Fitting an antibody to the loops of an F5/8 type C domain

How does an antibody grip a surface where exposed aromatic rings, glycines and charges of both signs lie together? Rings need cover, glycines offer little but backbone, and a side chain that attracts one charge may repel its neighbor. That is the problem posed by this site on an F5/8 type C domain-containing protein from Panheteroptera.

Target sequence: MDLINNISVSSVLNRDSKTFGKKNIIDGSSDTCWHSAEGTPQWVKFSFKEDVTIKGFEIQFQGGFAGKQCTFKNHTAHNEEEQFYSEDINGVQKFLLTKPMAGNIFSFHFETSTDFFGRIVIYGVKFLFDDS

Starting antibody Fv: VH: EVQLQESGPSLVKPSQTLSLTCSVTGDTVTNYYWSWIRKFPGNKLEYMGYIILFGVTYYHPSLKSRISITRDTSKNQHYLQLSSVTTEDTATYYCANRGSGYWGEGTLVTVSA VL: DIVLTQSPATLSVTPGDSVSLSCRASQSISNKLHWYQQKSHESPRLLIKYASQSISGIPSRFSGSGSGTDFTLSINSVETEDFGMYFCQQSEDQTYTFGGGTKLEIK

Here is the predicted structure of the unmutated complex.
Amino acid sequence: MDLINNISVSSVLNRDSKTFGKKNIIDGSSDTCWHSAEGTPQWVKFSFKEDVTIKGFEIQFQGGFAGKQCTFKNHTAHNEEEQFYSEDINGVQKFLLTKPMAGNIFSFHFETSTDFFGRIVIYGVKFLFDDS
Amino acid sequence: EVQLQESGPSLVKPSQTLSLTCSVTGDTVTNYYWSWIRKFPGNKLEYMGYIILFGVTYYHPSLKSRISITRDTSKNQHYLQLSSVTTEDTATYYCANRGSGYWGEGTLVTVSA
Amino acid sequence: DIVLTQSPATLSVTPGDSVSLSCRASQSISNKLHWYQQKSHESPRLLIKYASQSISGIPSRFSGSGSGTDFTLSINSVETEDFGMYFCQQSEDQTYTFGGGTKLEIK
């Protein structure tokens, strides 16, 4: 939350940023969400105020609008990325990277969705930082 | 598997409100993107509107003054109300989940004096 | 409003024929056009999404093409179970307008 400088997203359903906008991804509320428009791929990009080391993340999707083929990318380091595959559930899903990523600009890319029309709905994202 | 079933009266008088229920049954995945579509005599389809997360609705502009789509998540149902009906509202009414491609069986509603 | 015009209105064919159904939009909708089939006494089902993308469980004889304003659904070697109504639908805006339909019937 406090470490994050900026968030950008690929799209918002009907351009309704008040209801479904990017800020809902980190507001700590399961009563708000980011809802993408139709189409693939969809993405979310985070910039941090300073360099961090990320060892994993937690994502809560809306079932029926979950990412399937997903990629986490580090834009600070050359071509550092890791694919992950999420389940079509409402619950929070935890993902650990095979190797921690250090940097200050990262993105999630949802190449496919459990929605026939490519939509993604995220209630929240929480990063797991490497303390050691 | 997700199953959708429309229910309500098959005959409605002009000037009354048409009220239909869509009951949703199936597996545990919650998908709140629910639509109503109708098919007129002569096979013309009209997308009426939908309801999604947080009760947000979108209605076809030609129906905006007469239509209401609501839901009760505790009953796993969503509802269509169409006020001030005329004989031109005679149609088969479908509920659907566009995101999963499932449609209900449809229910014929006749508006007649 | 985005208007979708389907042609022909009726297409009479013998099983085994290959056919093409047209859908034209009044303005560009990029690839945001979808095809549905409705057989007699059945609910519509999605055949093709985003002009040309296949749907799991739909026979491969169905294919779609086009972009912008001109779109085509092709049925290679029509089978008796294919007779019925075919509709296009746009998702460029949230009115989600349908075309007027093409009836595919036995000759």

All structures and binding outcomes here come from computation, and none has been measured. Numbering runs sequentially along each chain. Antibody residues carry VH or VL, and residues without a prefix belong to the target. Each trial modifies the parent, meaning the best design so far.

The first trial combines VH F54P in CDR-H2 with VH R98E in CDR-H3. The phenylalanine rests against F20, D31, T32, C33 and Y123, while the arginine forms a salt bridge with E38 and touches F117, close to the like charge of R119. With these replacements, predicted affinity falls sharply. The pose shifts, proline keeps only D31 and Y123, and glutamate merely grazes F116 and F117. Losing a broad aromatic contact and a salt bridge together probably explains it.

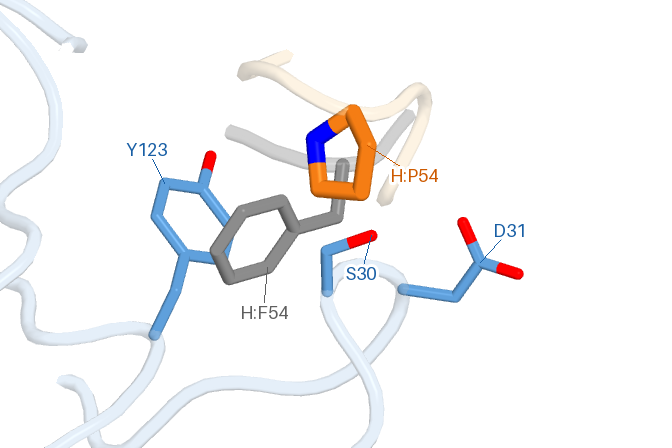
VH F54P near D31 and Y123, with the old binder laid onto the new pose; old side chains are gray, new ones orange and target residues blue. Dashes in these pictures mark polar contacts in a single prediction; the discussion ignores those that don't recur across predictions.

Trial 2 pairs VH I52Y, whose isoleucine touches F20, with VL Q94N, whose glutamine touches N14. The variant is predicted to be the weaker binder. Tyrosine leaves F20 for L13 and H35, hydrogen bonding to the latter. Asparagine still reaches N14, but VL Y96 loses its bond to E38. The larger ring may fit less comfortably than compact isoleucine.

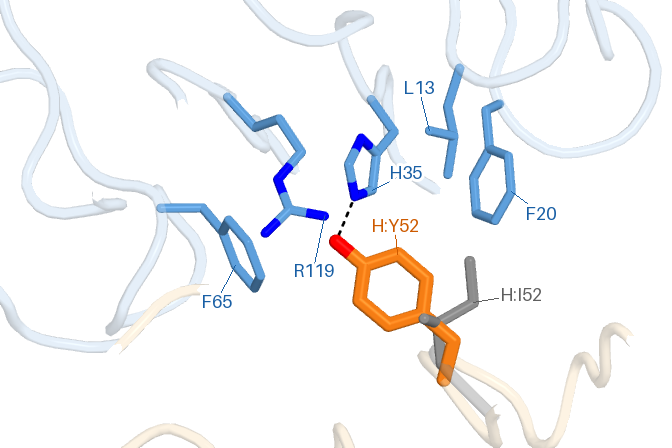
VH I52Y with L13, F20 and H35.

Trial 3 makes VH L53A, VH Y58K and VL S91K. The original residues respectively contact Q62 and V121, touch N14, and hydrogen bond to E38. Following these replacements, the antibody is expected to bind much more weakly. No reliable pose emerges, so contacts cannot show whether lost packing or added charge is responsible.

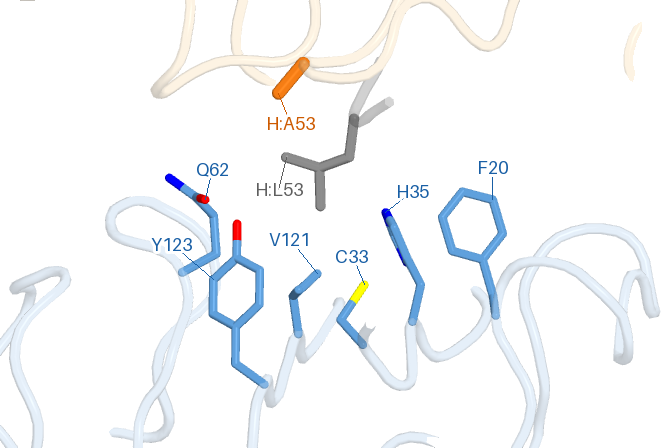
VH L53A near Q62 and V121, with the variant laid onto the parent's pose.

Trial 4 changes CDR-H1 with VH V29T, VH N31G and VH Y32G. Valine touches G63, asparagine has no steady partner, and tyrosine lies against Q62. The modelled interaction benefits, and this variant becomes the parent. VH T29 and VH G31 make backbone-to-backbone hydrogen bonds with G64 and G63 respectively, while VH G32 brushes F65. Trimming side chains plausibly lets the two backbones meet, though the credit belongs to the set.

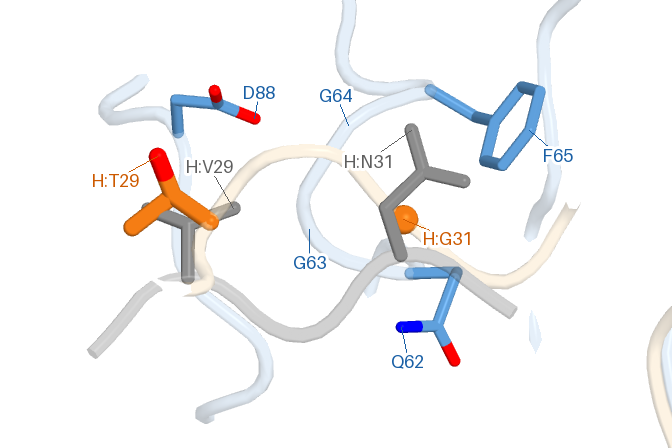
VH V29T and VH N31G beside Q62, G63, G64 and F65.

Trial 5 tries VH T29I, VH G32R and VL T95P. VH T29 holds the bond to G64, VH G32 scarcely meets F65, and VL T95 has no lasting contact. The variant shows reduced predicted binding. None of the new residues finds a steady partner, and the G64 bond disappears. Added bulk may push CDR-H1 off the glycine loop.

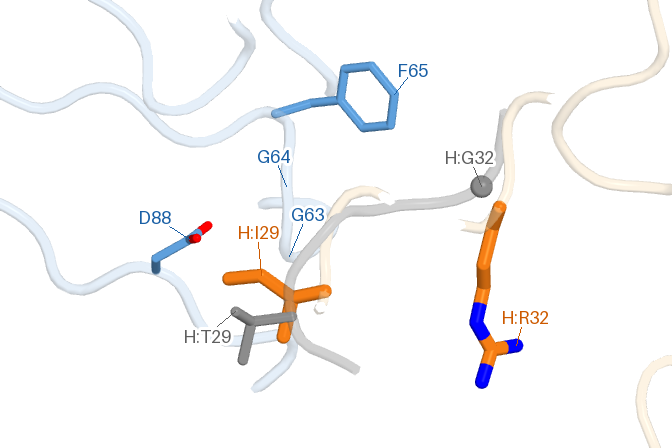
VH T29I and VH G32R near G63, G64 and F65.

Trial 6 brings VH G99H, VL K49F and VL Y50L. Glycine and lysine both hydrogen bond to the backbone of F116, while tyrosine bonds to E38 and covers F117. The target is expected to be bound worse than by the parent. Histidine turns to G64 and D115, phenylalanine meets F116 and F117, and leucine touches G39 and F117. The new contacts apparently do not repay the three hydrogen bonds given up.

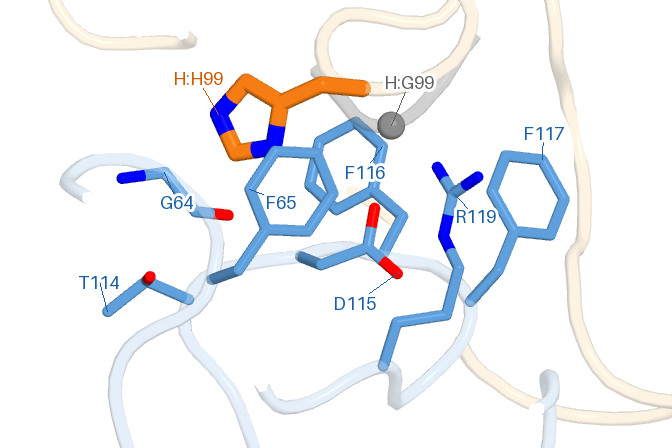
VH G99H among G64, D115 and F116.

Trial 7 combines VH T30L, VH F54N and VH R98W. Threonine only skims G63 through F65, phenylalanine fills the patch around F20, and arginine pairs with E38. Predicted affinity drops steeply, and the variant has no dependable pose. As in trial 1, the aromatic contact and salt bridge are removed together, so their costs cannot be separated.

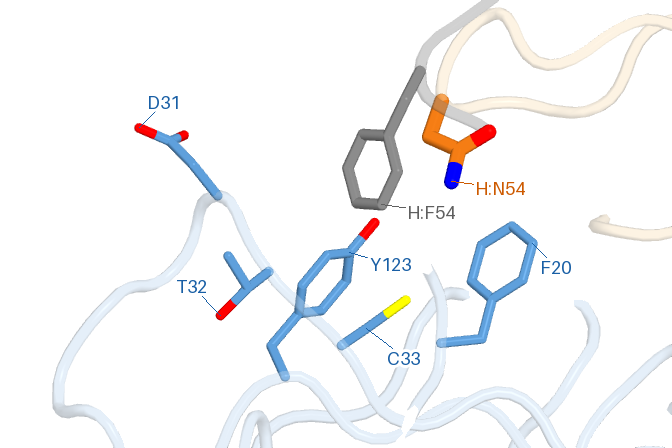
VH F54N near F20, D31, T32 and C33, with the variant laid onto the parent's pose.

Trial 8 makes VH T29N and VH S100R. Threonine has its backbone bond to G64, and serine hardly reaches F116. This variant is the stronger binder in the model and becomes the parent. Asparagine touches G63 and hydrogen bonds to N90 and the backbone of D88, while arginine forms a salt bridge with D88. Together they seem to recruit a polar patch the antibody had left unused.

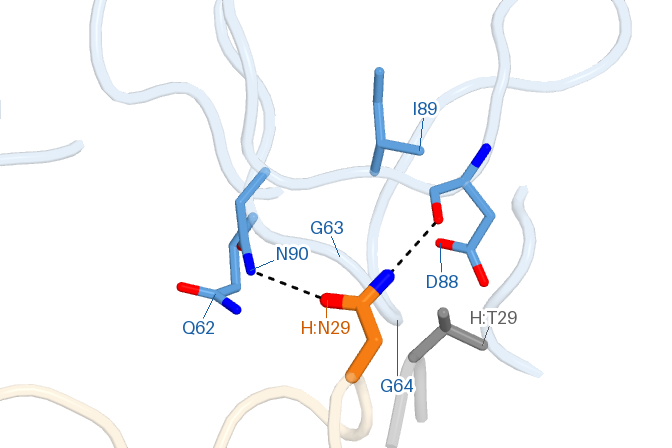
VH T29N with G63, D88 and N90.

Trial 9 introduces VH N29I, VH R98L and VL Q94E. The old residues engage G63, D88 and N90; E38 and F117; and N14, respectively. The antibody is predicted to bind far more weakly. Isoleucine has no steady contact, leucine keeps only F117, and glutamate just grazes N14. Polar links vanish at three places, and leaving E38 without a positive partner may be particularly costly.

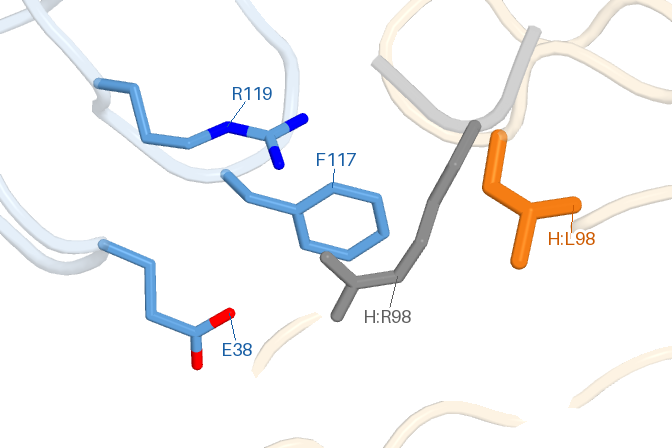
VH R98L beside E38, F117 and R119.

Trial 10 pairs VH N29T, at the position bonded to D88 and N90, with VL S91R, whose CDR-L3 serine hydrogen bonds to E38. The computed interaction suffers. Threonine makes only a backbone bond to Q62. The new arginine forms a salt bridge with E38 and touches F117, but VH R98 loses F117. Two antibody arginines may be crowding one spot, with R119 adding repulsion.

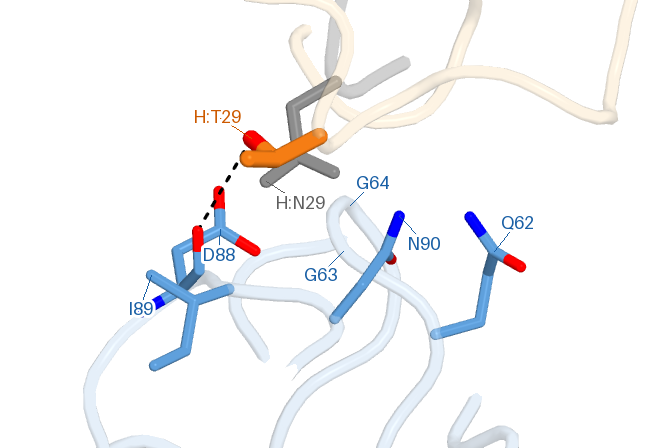
VH N29T near Q62, D88 and N90.

Trial 11 combines VL S91R with VL Q94E, replacing hydrogen bond partners of E38 and N14. The variant shows greatly reduced binding in the prediction. VL R91 again takes E38 and F117, and now VH R98 loses both, while glutamate scarcely touches N14. This suggests competing arginines, one stranded near positive charge without its salt bridge.

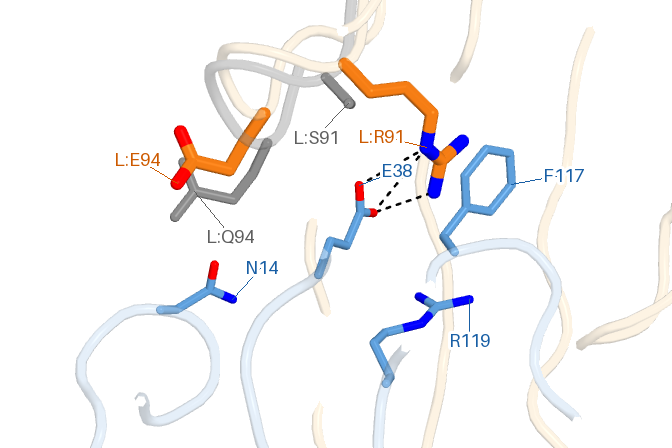
VL S91R and VL Q94E with N14, E38, F117 and R119.

Trial 12 makes VH R98L, VL S91R and VL T95Q. Arginine holds E38 and F117, serine bonds to E38, and threonine has no stable contact. The target is predicted to be bound better than by the parent, so all three replacements carry forward. VL R91 takes over E38 and F117, leucine lightly brushes F116 and F117, and glutamine finds no partner. VL I55 also gains contact with F116. VH R98L and VL S91R each appeared in losing variants, but together they leave exactly one arginine at E38, which is the likeliest explanation.

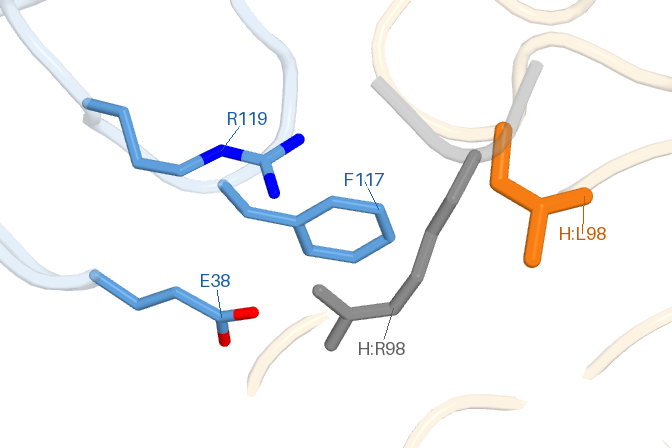
VH R98L near E38, F117 and R119.

Trial 13 tries VH G99A and VH G101P in CDR-H3. The first glycine bonds to the backbone of F116, and the second barely reaches that residue. Affinity is expected to decrease. Alanine keeps the bond and adds F65, and proline rests on F116, but VH L53 loses Q62, VH R100 loses G64 and VL Y96 loses E38. A stiffer loop may disturb the surrounding fit.

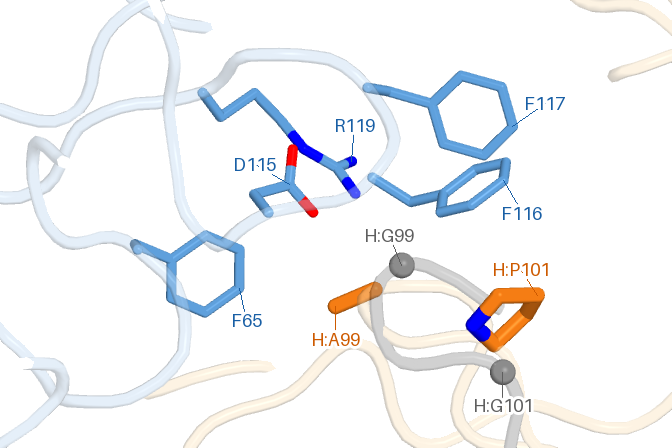
VH G99A and VH G101P beside F65 and F116.

Trial 14 pairs VH N29T with VL Q94E. In this parent, asparagine touches N90 and bonds through its backbone to Q62, while glutamine only grazes N14. The variant is predicted to be neither clearly stronger nor weaker, and the parent stays. Threonine's backbone bonds to Q62 and N90, and glutamate bonds to N14. Comparable polar contacts seem to be available either way.

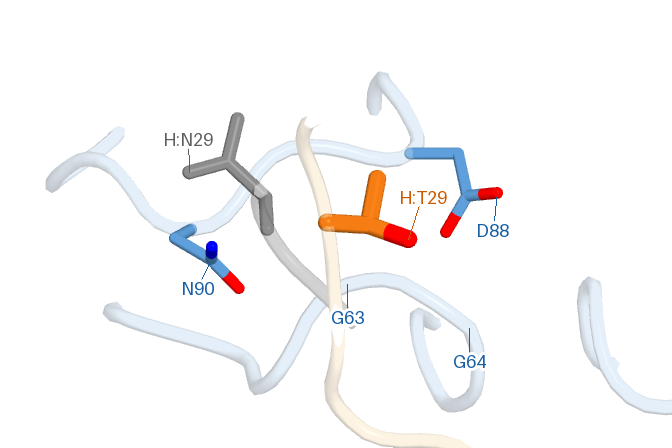
VH N29T with G63, D88 and N90.

Trial 15 makes VH N29R, VL Y50V and VL Q94E. Asparagine meets Q62 and N90, tyrosine covers F117 and bonds to the backbones of G39 and F117, and glutamine skims N14. In the model, the antibody binds about as strongly as before, and the parent is retained. Arginine lies against G63 and D88, valine has no steady contact, and glutamate hardly touches N14. The contacts do not explain why losing the tyrosine is tolerated.

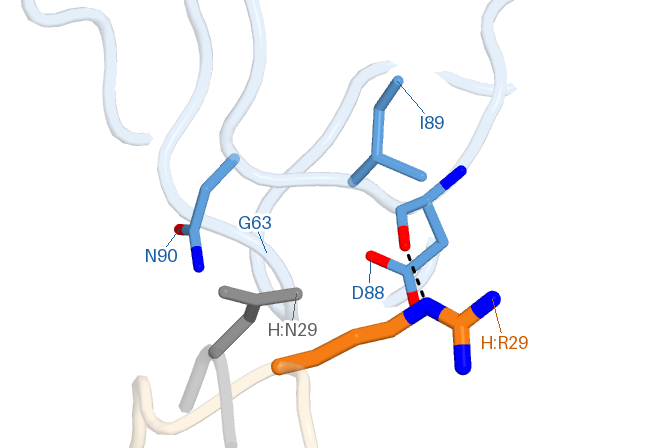
VH N29R near G63, D88 and N90.

Trial 16 combines VH G31N, VH R100P and VL R91S. Glycine sits lightly by Q62, G63 and F65, while the arginines pair with D88 and E38 respectively. The predicted interaction suffers badly, and no trustworthy pose remains. Removing both salt bridges is a plausible cause, though proline may also distort CDR-H3.

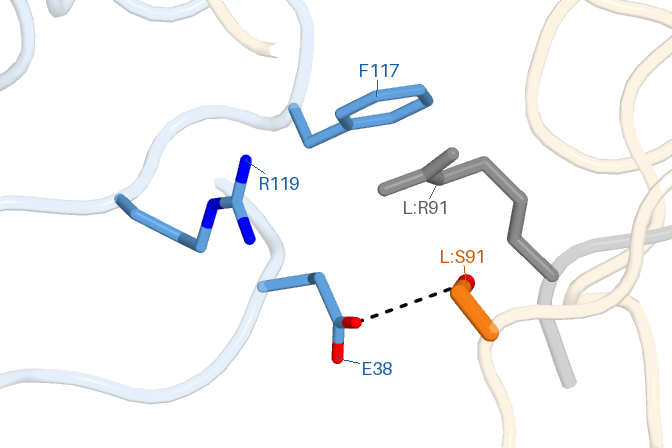
VL R91S beside E38, F117 and R119.

The best design is therefore the one from trial 12, predicted to bind far better than the start, with a confidently modelled interface. It carries VH V29N, N31G, Y32G, R98L and S100R, plus VL S91R and T95Q.

Final antibody Fv: VH: EVQLQESGPSLVKPSQTLSLTCSVTGDTNTGGYWSWIRKFPGNKLEYMGYIILFGVTYYHPSLKSRISITRDTSKNQHYLQLSSVTTEDTATYYCANLGRGYWGEGTLVTVSA VL: DIVLTQSPATLSVTPGDSVSLSCRASQSISNKLHWYQQKSHESPRLLIKYASQSISGIPSRFSGSGSGTDFTLSINSVETEDFGMYFCQQREDQQYTFGGGTKLEIK

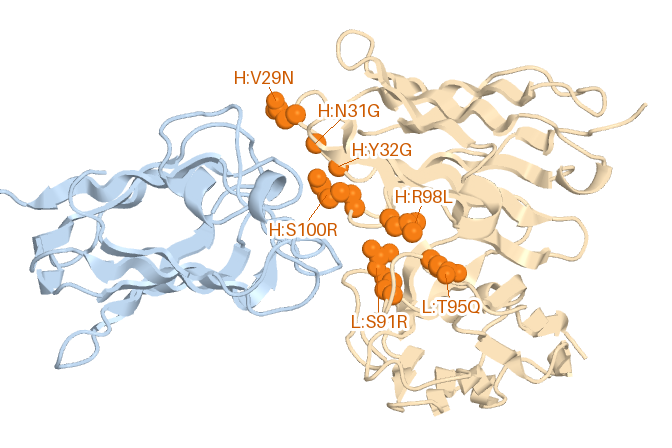
The final complex, with the target pale blue, the antibody pale orange and side chains that differ from the start as orange spheres.

The predictions favor hydrophobic cover for the target's exposed rings. F20 takes aromatic VH F54 flanked by compact VH I52 and VH V56, and F65 takes VH Y33. F116 and F117 are covered by VL H34, L46, Y50 and I55, although the tyrosine appears replaceable in one combination. VH G99 and VL K49 hydrogen bond to the backbone of F116.

They also favor one arginine for each of two acids: VL R91 for E38, with neutral leucine at VH 98, and VH R100 for D88. Glycines at VH 31 and 32 suit the target's glycine loop. VH 29 does best with a polar side chain, and VL 94 seems permissive in the final setting.

Since every trial changed several residues, the cautions apply to combinations. The predictions disfavor doubling the arginines at E38 or leaving it none, replacing the VH F54 ring, putting isoleucine at VH 29, and filling or stiffening the glycine positions of CDR-H3.